The target was a DinB-like domain-containing protein from Fulvivirga.

Target sequence: MGVISNSLIHALDGRNSHLPASVVLEGLKPEIAGKYIEGSPYTIWQQIEHINFWQERYIGHIKGQTLPKISDLEEGWPGEDAPSGKAELDAAISSLAAGIAEVRTMLSRGAEIKYPSNYNSGYDVITSMAMHLSYHLGQIMIMRRILGDYPPPSGGYTW

Starting minibinder: MPISREKARMARRIFRQLRRMKKQGASKEQIKAALIIMYADFFGDDDSGDFSLSDILDSVDRLFR

In silico complex, binder last:
Amino acid sequence: MGVISNSLIHALDGRNSHLPASVVLEGLKPEIAGKYIEGSPYTIWQQIEHINFWQERYIGHIKGQTLPKISDLEEGWPGEDAPSGKAELDAAISSLAAGIAEVRTMLSRGAEIKYPSNYNSGYDVITSMAMHLSYHLGQIMIMRRILGDYPPPSGGYTW
Amino acid sequence: MPISREKARMARRIFRQLRRMKKQGASKEQIKAALIIMYADFFGDDDSGDFSLSDILDSVDRLFR
């Protein structure tokens, strides 16, 4: 596996920088995911679904899919502030983890990485995916701390 | 057992359809009927592991309480 692909895998995993998504989201319960925090326009649940929305688009891009244009800045933010229960929350968290794993597998296998014309390369798309993920995981991490729901069971405090 | 990438993605699609139908005014019974069909189409009769049919149907009940 090439140096660039390995670096992108590390970026997706938060390696040497922050806790990975699997740890940031570990042990999250529906009542915490749907809890309002004063000053935050979105709940943790809405953050998770927002990550999933963009992740599906980034993966669609690198697979060469044509995606609808986004004309509304609120697109990608669900209106519902909470999951219906544990099963829906777990599906969203598992889908998020599955998307990261799929891109890791594509990079590890040297799969063809496509991209739309507004990006410089397929690696540029994956870089965008990694940055977007890290940005929102950081917000989720501070939101869980504010709600008294940290650290997760297997995670250590690093920051 | 590890959750397969495909099963996780399909489960999320099922929940999104549930919410779309509810927003469109579908009854609890209509949503359950549609989800049973979707589940069978995506997973056949494989009800093993996470995101069982009963788990998803229970979520419909919680949404309508």
């Amino acid at each position: 596996m090439g140096v660039i692909s390995n670096s992108l895998i590390h970026a997706l995993d938060g390696r040497n920088s922050h806790l990975p998504a699997s740890v940031v989201l570990e042990g999250l319960k529906p009542e915490i995911a749907g809890k309002y925090i004063e000053g935050s326009p979105y709940t943790i649940w809405q953050q998770i679904e927002h990550i999933n929305f963009w992740q599906e688009r980034y993966i669609g891009h690198i697979k060469g899919q044509t995606l609808p244009k986004i004309s509304d800045l609120e697109e990608g933010w669900p209106g519902e502030d909470a999951p219906s229960g544990k099963a829906e929350l777990d599906a969203a968290i598992s889908s998020l983890a599955a998307g990261i794993a799929e891109v890791r597998t594509m990079l590890s296998r040297g799969a063809e990485i496509k991209y739309p014309s507004n990006y410089n390369s397929g690696y540029d798309v994956i870089t965008s995916m990694a940055m977007h993920l890290s940005y929102h995981l950081g917000q989720i991490m501070i939101m869980r701390r504010i709600l008294g729901d940290y650290p997760p069971p297997s995670g250590g405090y690093t920051w | 057992m590890p959750i397969s990438r495909e099963k996780a993605r399909m489960a999320r699609r099922i929940f999104r359809q549930l919410r779309r139908m509810k927003k469109q005014g579908a009854s609890k019974e209509q949503i359950k009927a549609a989800l049973i069909i979707m589940y069978a189409d995506f997973f056949g009769d494989d009800d093993s592991g996470d995101f069982s049919l009963s788990d998803i149907l229970d979520s419909v009940d919680r949404l309508f309480r």

All structures and binding effects here are computed estimates that would need confirming at the bench.

## Design 1

The predicted effect of p.Met10Lys + p.Ser59Asp on binding was strongly favorable. Binder position 10 made no steady contact either way. In the third helix, Ser59 had only grazed the target, whereas Asp59 hydrogen-bonded to target Ser84 and the backbone from Gly85 to Glu88. A target helix begins there, and a carboxylate suits its exposed amides, so this was the likelier contributor. Both swaps were carried into the parent, the best design so far.

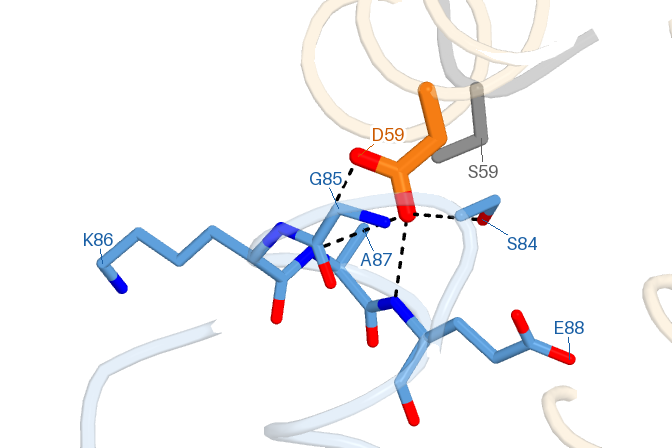
Close-up of p.Ser59Asp by target Ser84 to Glu88, with the old side chain gray, the new one orange and target residues blue. Dashes in these pictures mark polar contacts in a single prediction; only those that persist from model to model count as bonds in the text.

## Design 2

The p.Ser4Arg + p.Phe15Leu + p.Phe51Leu variant fell far below the parent in predicted binding. It could not be placed reliably on the target. Binder Ser4 had been marginal, but Phe15 had rested on target Ala87 and Glu88, and Phe51 on Asp90 and Ala91. Smaller leucines may have covered that surface poorly.

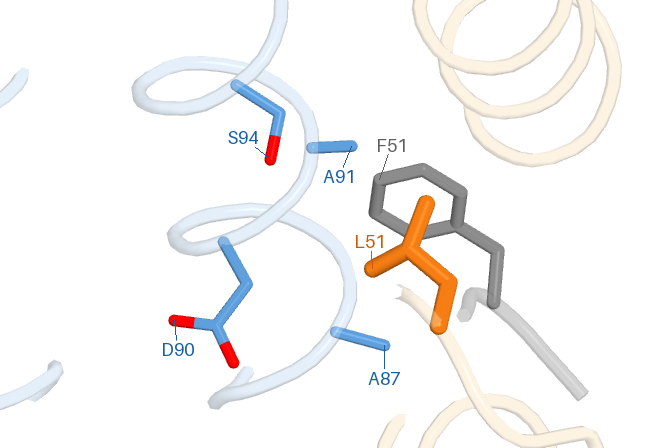
Close-up of p.Phe51Leu with target Ala87, Asp90, Ala91 and Ser94.

## Design 3

The computed verdict on p.Arg12His + p.Asp59Tyr was greatly reduced binding. No convincing complex emerged. Histidine is too short and weakly charged to reproduce binder Arg12's salt bridge to target Glu49, and tyrosine cannot cap a helix as Asp59 did. Either loss might have sufficed.

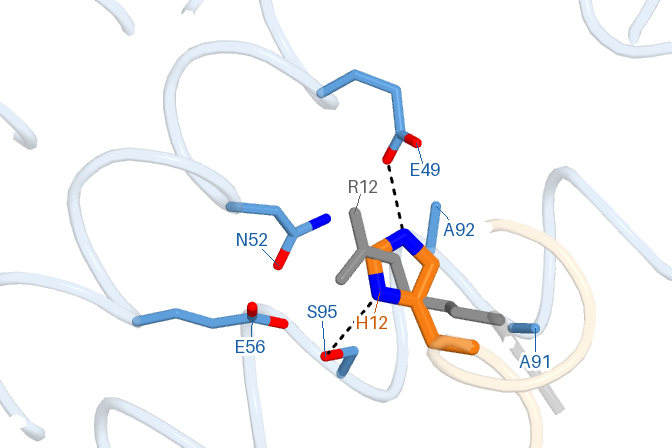
Close-up of p.Arg12His with target Glu49, Asn52 and Glu56.

## Design 4

The binder bearing p.Arg5Leu was predicted to outperform the parent. In its first helix, Arg5 had paired with target Glu56 and Glu102 but lay near the like charge of Lys63. Leu5 packed on target Ser94 and Ala98, while binder Arg9 took over the Glu102 bridge. Removing the repulsion and adding a nonpolar side chain probably helped, and the swap was kept.

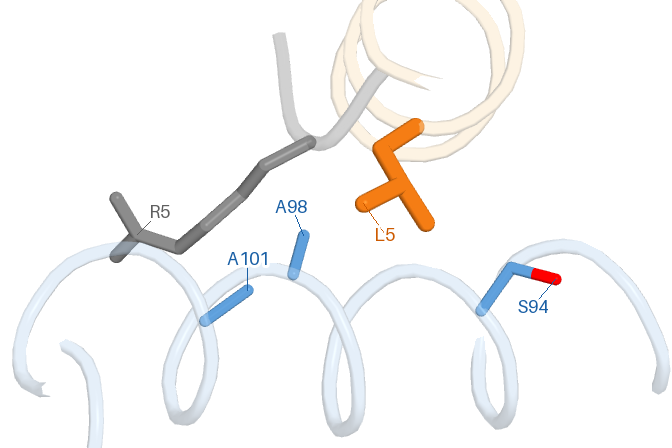
Close-up of p.Arg5Leu near target Ser94, Ala98 and Ala101, with the old binder laid onto the new pose.

## Design 5

With p.Arg16Ser + p.Arg19Lys + p.Arg62Ser came a predicted impairment of binding. Binder Ser16 lost arginine's bridges to target Glu49 and Glu80, and Ser62 scarcely reached Ser84. Lys19 still paired with Glu80 and Glu88 but dropped a hydrogen bond to the Ala82 backbone. The serines seemed the likelier cost.

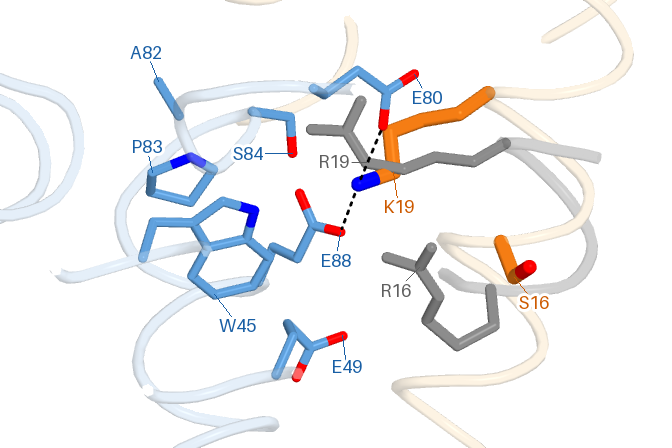
Close-up of p.Arg19Lys and p.Arg16Ser with target Glu49, Glu80, Ala82 and Glu88.

## Design 6

With p.Phe51Tyr + p.Ile56Thr, modelled binding came out much weaker than the parent's. The binder's loop ring shifted from target Asp90 and Ala91 to Ala91 and Ser94, position 56 still just brushed Ala87, and binder Arg9 lost its Glu102 bridge. Both swaps added polarity, perhaps unsettling the binder's own packing.

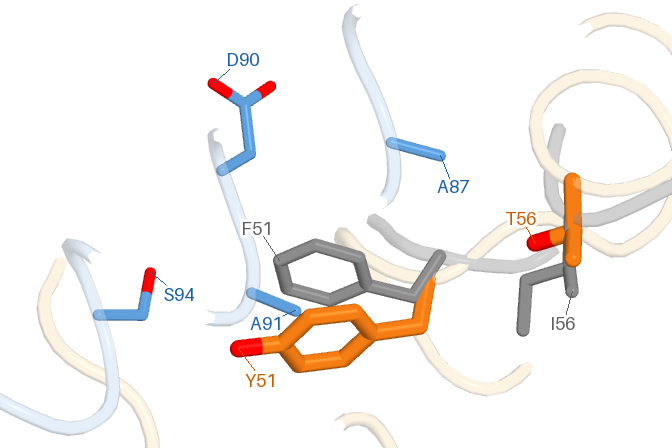
Close-up of p.Phe51Tyr and p.Ile56Thr with target Ala87, Asp90, Ala91 and Ser94.

## Design 7

The calculated effect of p.Arg9Met + p.Ile37Lys + p.Arg65Ala on binding was favorable. Binder Met9 gave up the bridge to target Glu102 and lay against Glu56, while binder Leu5 gained packing on target Ile59, Gly99 and Glu102. Positions 37 and 65 made no lasting contact. Better nonpolar packing may have outweighed the lost charge pair, though no swap was isolated. All three were retained.

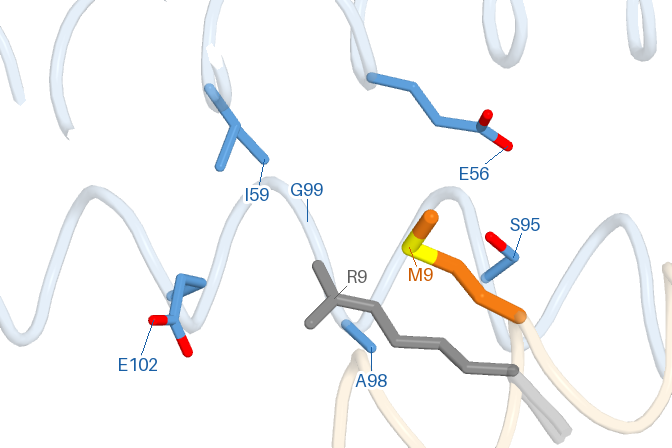
Close-up of p.Arg9Met with target Glu56, Ser95, Ala98 and Glu102.

## Design 8

The p.Arg19Lys + p.Arg62Ser + p.Leu63Met variant trailed the parent in predicted binding. Binder Met63 sat on target Ser84 as leucine had. Lys19 and Ser62, however, lost the arginines' hydrogen bonds to the backbone of Ala82 and Ser84 respectively, plausibly loosening the hold on this target loop.

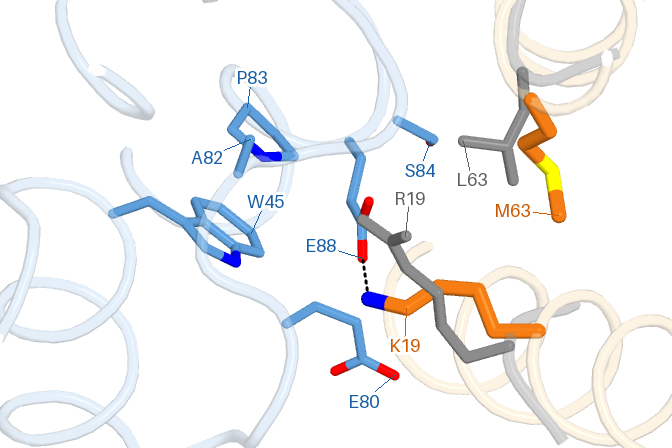
Close-up of p.Arg19Lys and p.Leu63Met with target Glu80, Ala82, Ser84 and Glu88.

## Design 9

For p.Arg62Tyr, the computed verdict was sharply reduced binding. The tyrosine packed on target Ser84 and Gly85 but lacked arginine's hydrogen bond to the Ser84 backbone. Binder Leu5 and Phe15 also lost some packing, suggesting that a rigid ring here disturbed the wider fit.

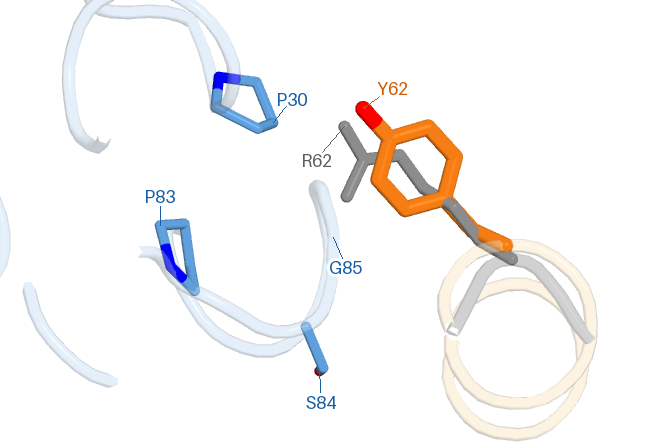
Close-up of p.Arg62Tyr with target Pro83, Ser84 and Gly85.

## Design 10

The binder carrying p.Leu5Val + p.Ala8Asn + p.Phe15Asn did far worse than the parent in predicted binding. Its placement was uncertain. All three positions had faced one target helix, with Ala8 close against Ser94 and Ser95. Shrinking Leu5, enlarging Ala8 and replacing Phe15's ring with an amide could each have spoiled that fit.

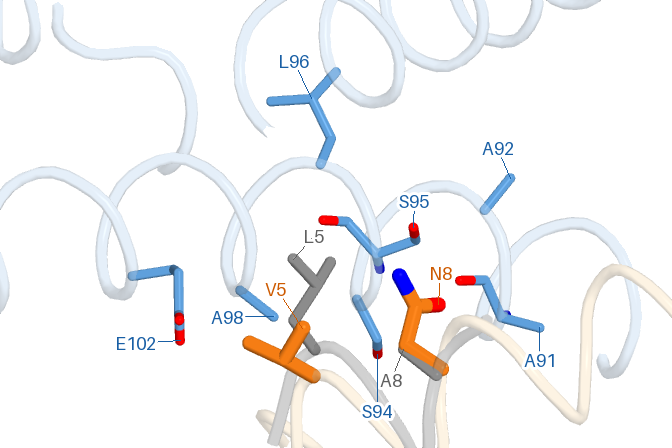
Close-up of p.Leu5Val and p.Ala8Asn near target Ser94, Ser95, Ala98 and Glu102, with the variant laid onto the earlier design's pose.

## Design 11

What followed from p.Phe15Tyr was a severe impairment of predicted binding. The tyrosine gained a hydrogen bond to the target's Glu88 backbone but left Ala91, and binder Asp59 lost its bonds to Ser84 and Gly85. Accommodating the hydroxyl apparently cost more than it returned.

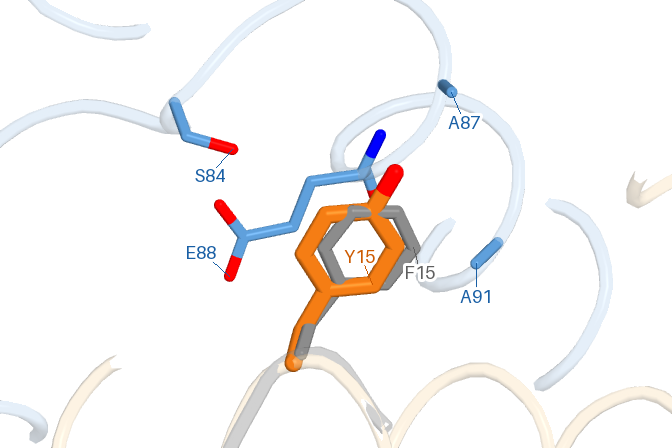
Close-up of p.Phe15Tyr with target Ser84, Ala87, Glu88 and Ala91.

## Design 12

With p.Asp59Leu, binding was expected to be much weaker than the parent's. No dependable pose was found. Leucine is similar in shape to aspartate, but its side chain cannot accept hydrogen bonds from target Ser84 to Glu88. This lone swap supported the importance of the helix cap.

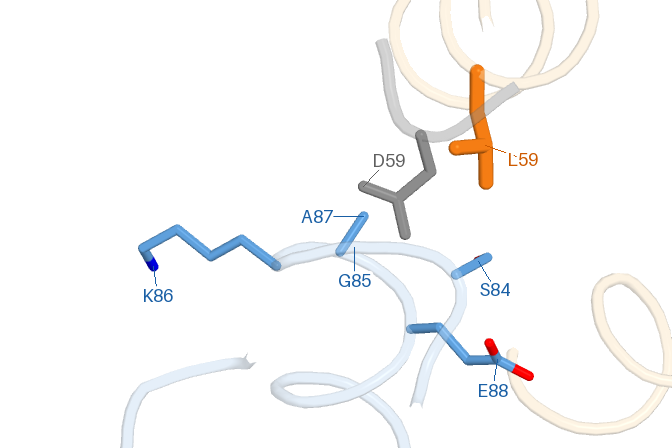
Close-up of p.Asp59Leu with target Ser84 to Glu88.

## Design 13

The predicted effect of p.Ser4Val + p.Leu18Asp on binding was strongly unfavorable. Binder position 4 still only skimmed target Ala98, and position 18 lost a faint contact with Ser84. These contacts explained little. Aspartate may have destabilized the binder's first helix, or valine removed a serine cap at its start.

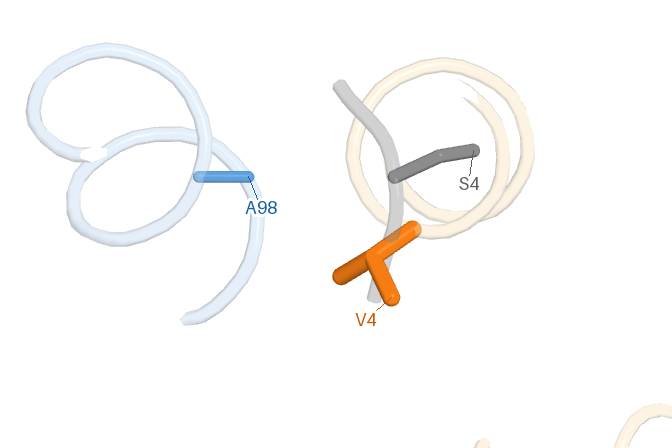
Close-up of p.Ser4Val with target Ala98.

## Design 14

The p.Leu5Lys variant badly underperformed the parent in modelled binding. Binder Lys5 formed a salt bridge with target Glu102, but lost packing on Ile59 and Gly99 and brought a positive charge near Lys63. As with the original arginine, a bridge seemed a poor substitute for leucine's nonpolar fit.

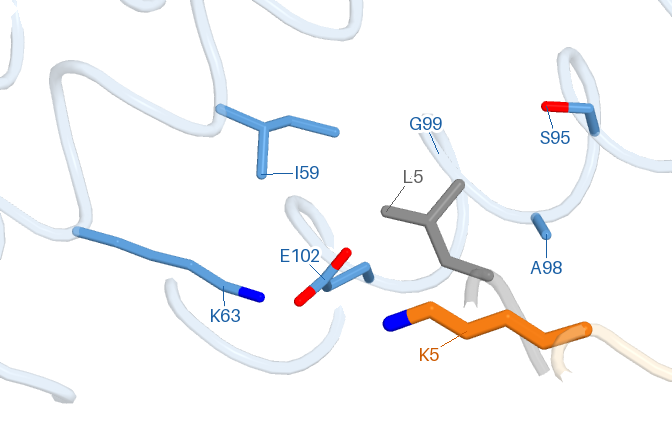
Close-up of p.Leu5Lys with target Ile59, Lys63, Ala98 and Glu102.

## Design 15

The computed verdict on p.Ile3Gln + p.Leu63Tyr was much poorer binding. Binder Gln3 lost isoleucine's light touch on target Ser94 and Ala98, while Tyr63 stayed on Ser84. Binder Leu5, Phe15 and Arg19 each shed a contact, perhaps because the bulkier ring shifted the binder.

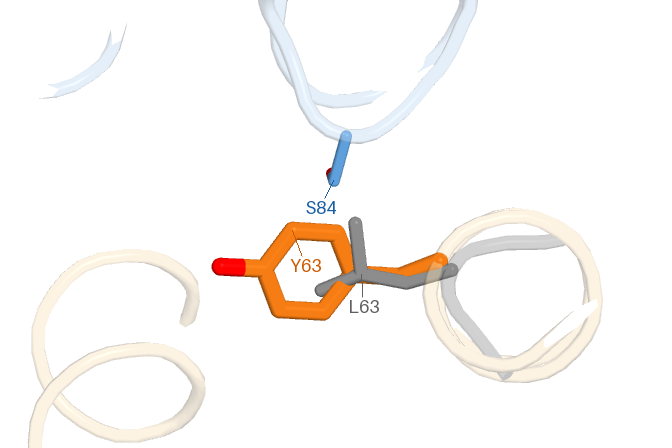
Close-up of p.Leu63Tyr with target Ser84.

## Design 16

The binder with p.Ile3Val surpassed the parent in predicted binding. Near the binder's N-terminus, isoleucine had grazed target Ser94 and Ala98, and the smaller valine grazed only Ala98. The contacts did not explain the gain. This became the new parent.

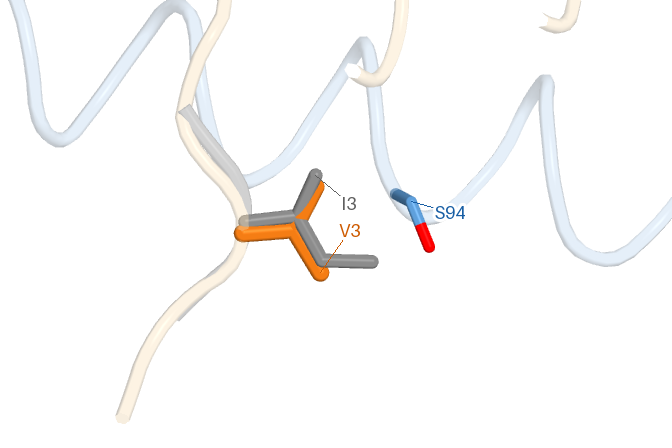
Close-up of p.Ile3Val with target Ser94.

## Design 17

Introducing p.Arg19Lys had essentially no net effect on predicted binding. Binder Lys19 kept the packing on target Glu80 and the bridge to Glu88 while losing the Ala82 backbone bond. That bond thus appeared dispensable, provided a long, positive side chain remained. The parent kept its arginine.

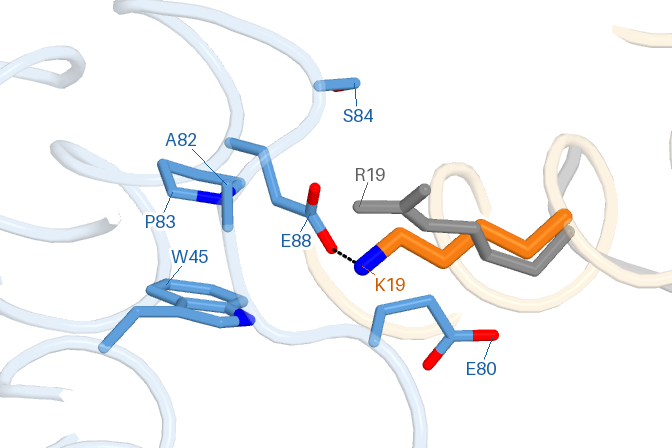
Close-up of p.Arg19Lys with target Glu80, Ala82 and Glu88.

## Design 18

With p.Arg19Lys + p.Arg62Ser, computed binding came out weaker than the parent's. Binder Lys19 bridged target Glu80 and Glu88, but Ser62 lost arginine's packing on Gly85 and hardly reached Ser84. Since the lysine alone had been neutral, the cost pointed to the serine, probably too short to engage this loop.

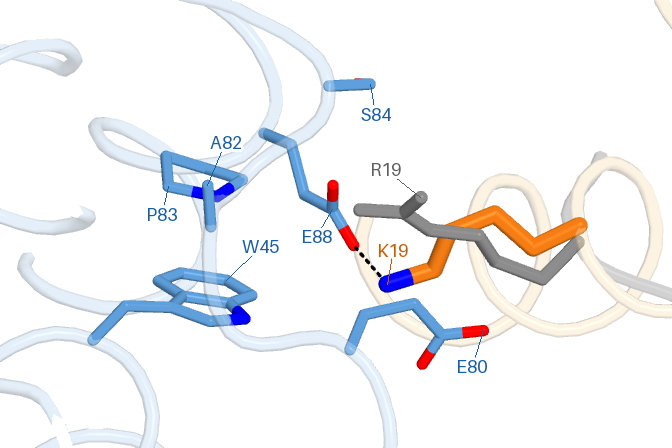
Close-up of p.Arg19Lys with target Glu80, Ala82, Ser84 and Glu88.

## What the target favored

The best overall was design 16, with a confidently modelled interface and predicted binding far above the start. It carried p.Ile3Val + p.Arg5Leu + p.Arg9Met + p.Met10Lys + p.Ile37Lys + p.Ser59Asp + p.Arg65Ala.

Final sequence: MPVSLEKAMKARRIFRQLRRMKKQGASKEQIKAALIKMYADFFGDDDSGDFSLSDILDDVDRLFA

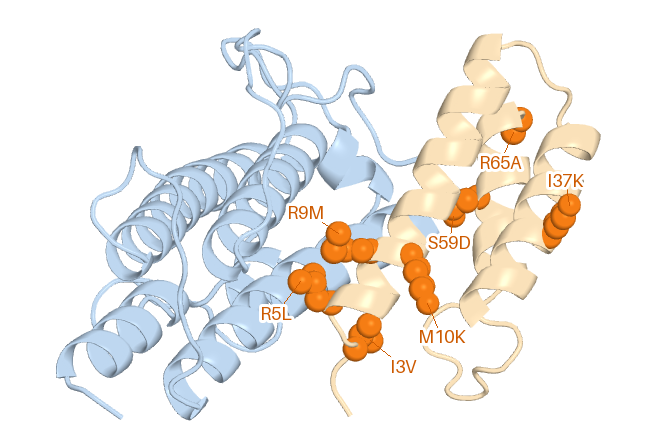
The whole final complex, with the target pale blue, the binder pale orange and side chains differing from the start as orange spheres.

The predictions favored a binder with Asp59 capping the target helix beside Ser84 to Glu88, and Arg62 reaching the adjoining loop. Along that helix they favored nonpolar binder side chains: Leu5 against target Ile59 and Ala98, and Phe15 over Ala87 and Ala91. Binder Ala8, Phe51 and Leu63 completed the packing, though they were never varied alone.

Positive charge appeared to suit binder position 12, facing target Glu49 and Glu56, and position 19, where arginine or lysine paired with Glu88. The predictions argued against positive charge at binder position 5, a hydroxyl on Phe15, loss of the carboxylate at 59, and serine or tyrosine at 62. A new salt bridge or hydrogen bond did not appear to pay when it disturbed the surrounding fit.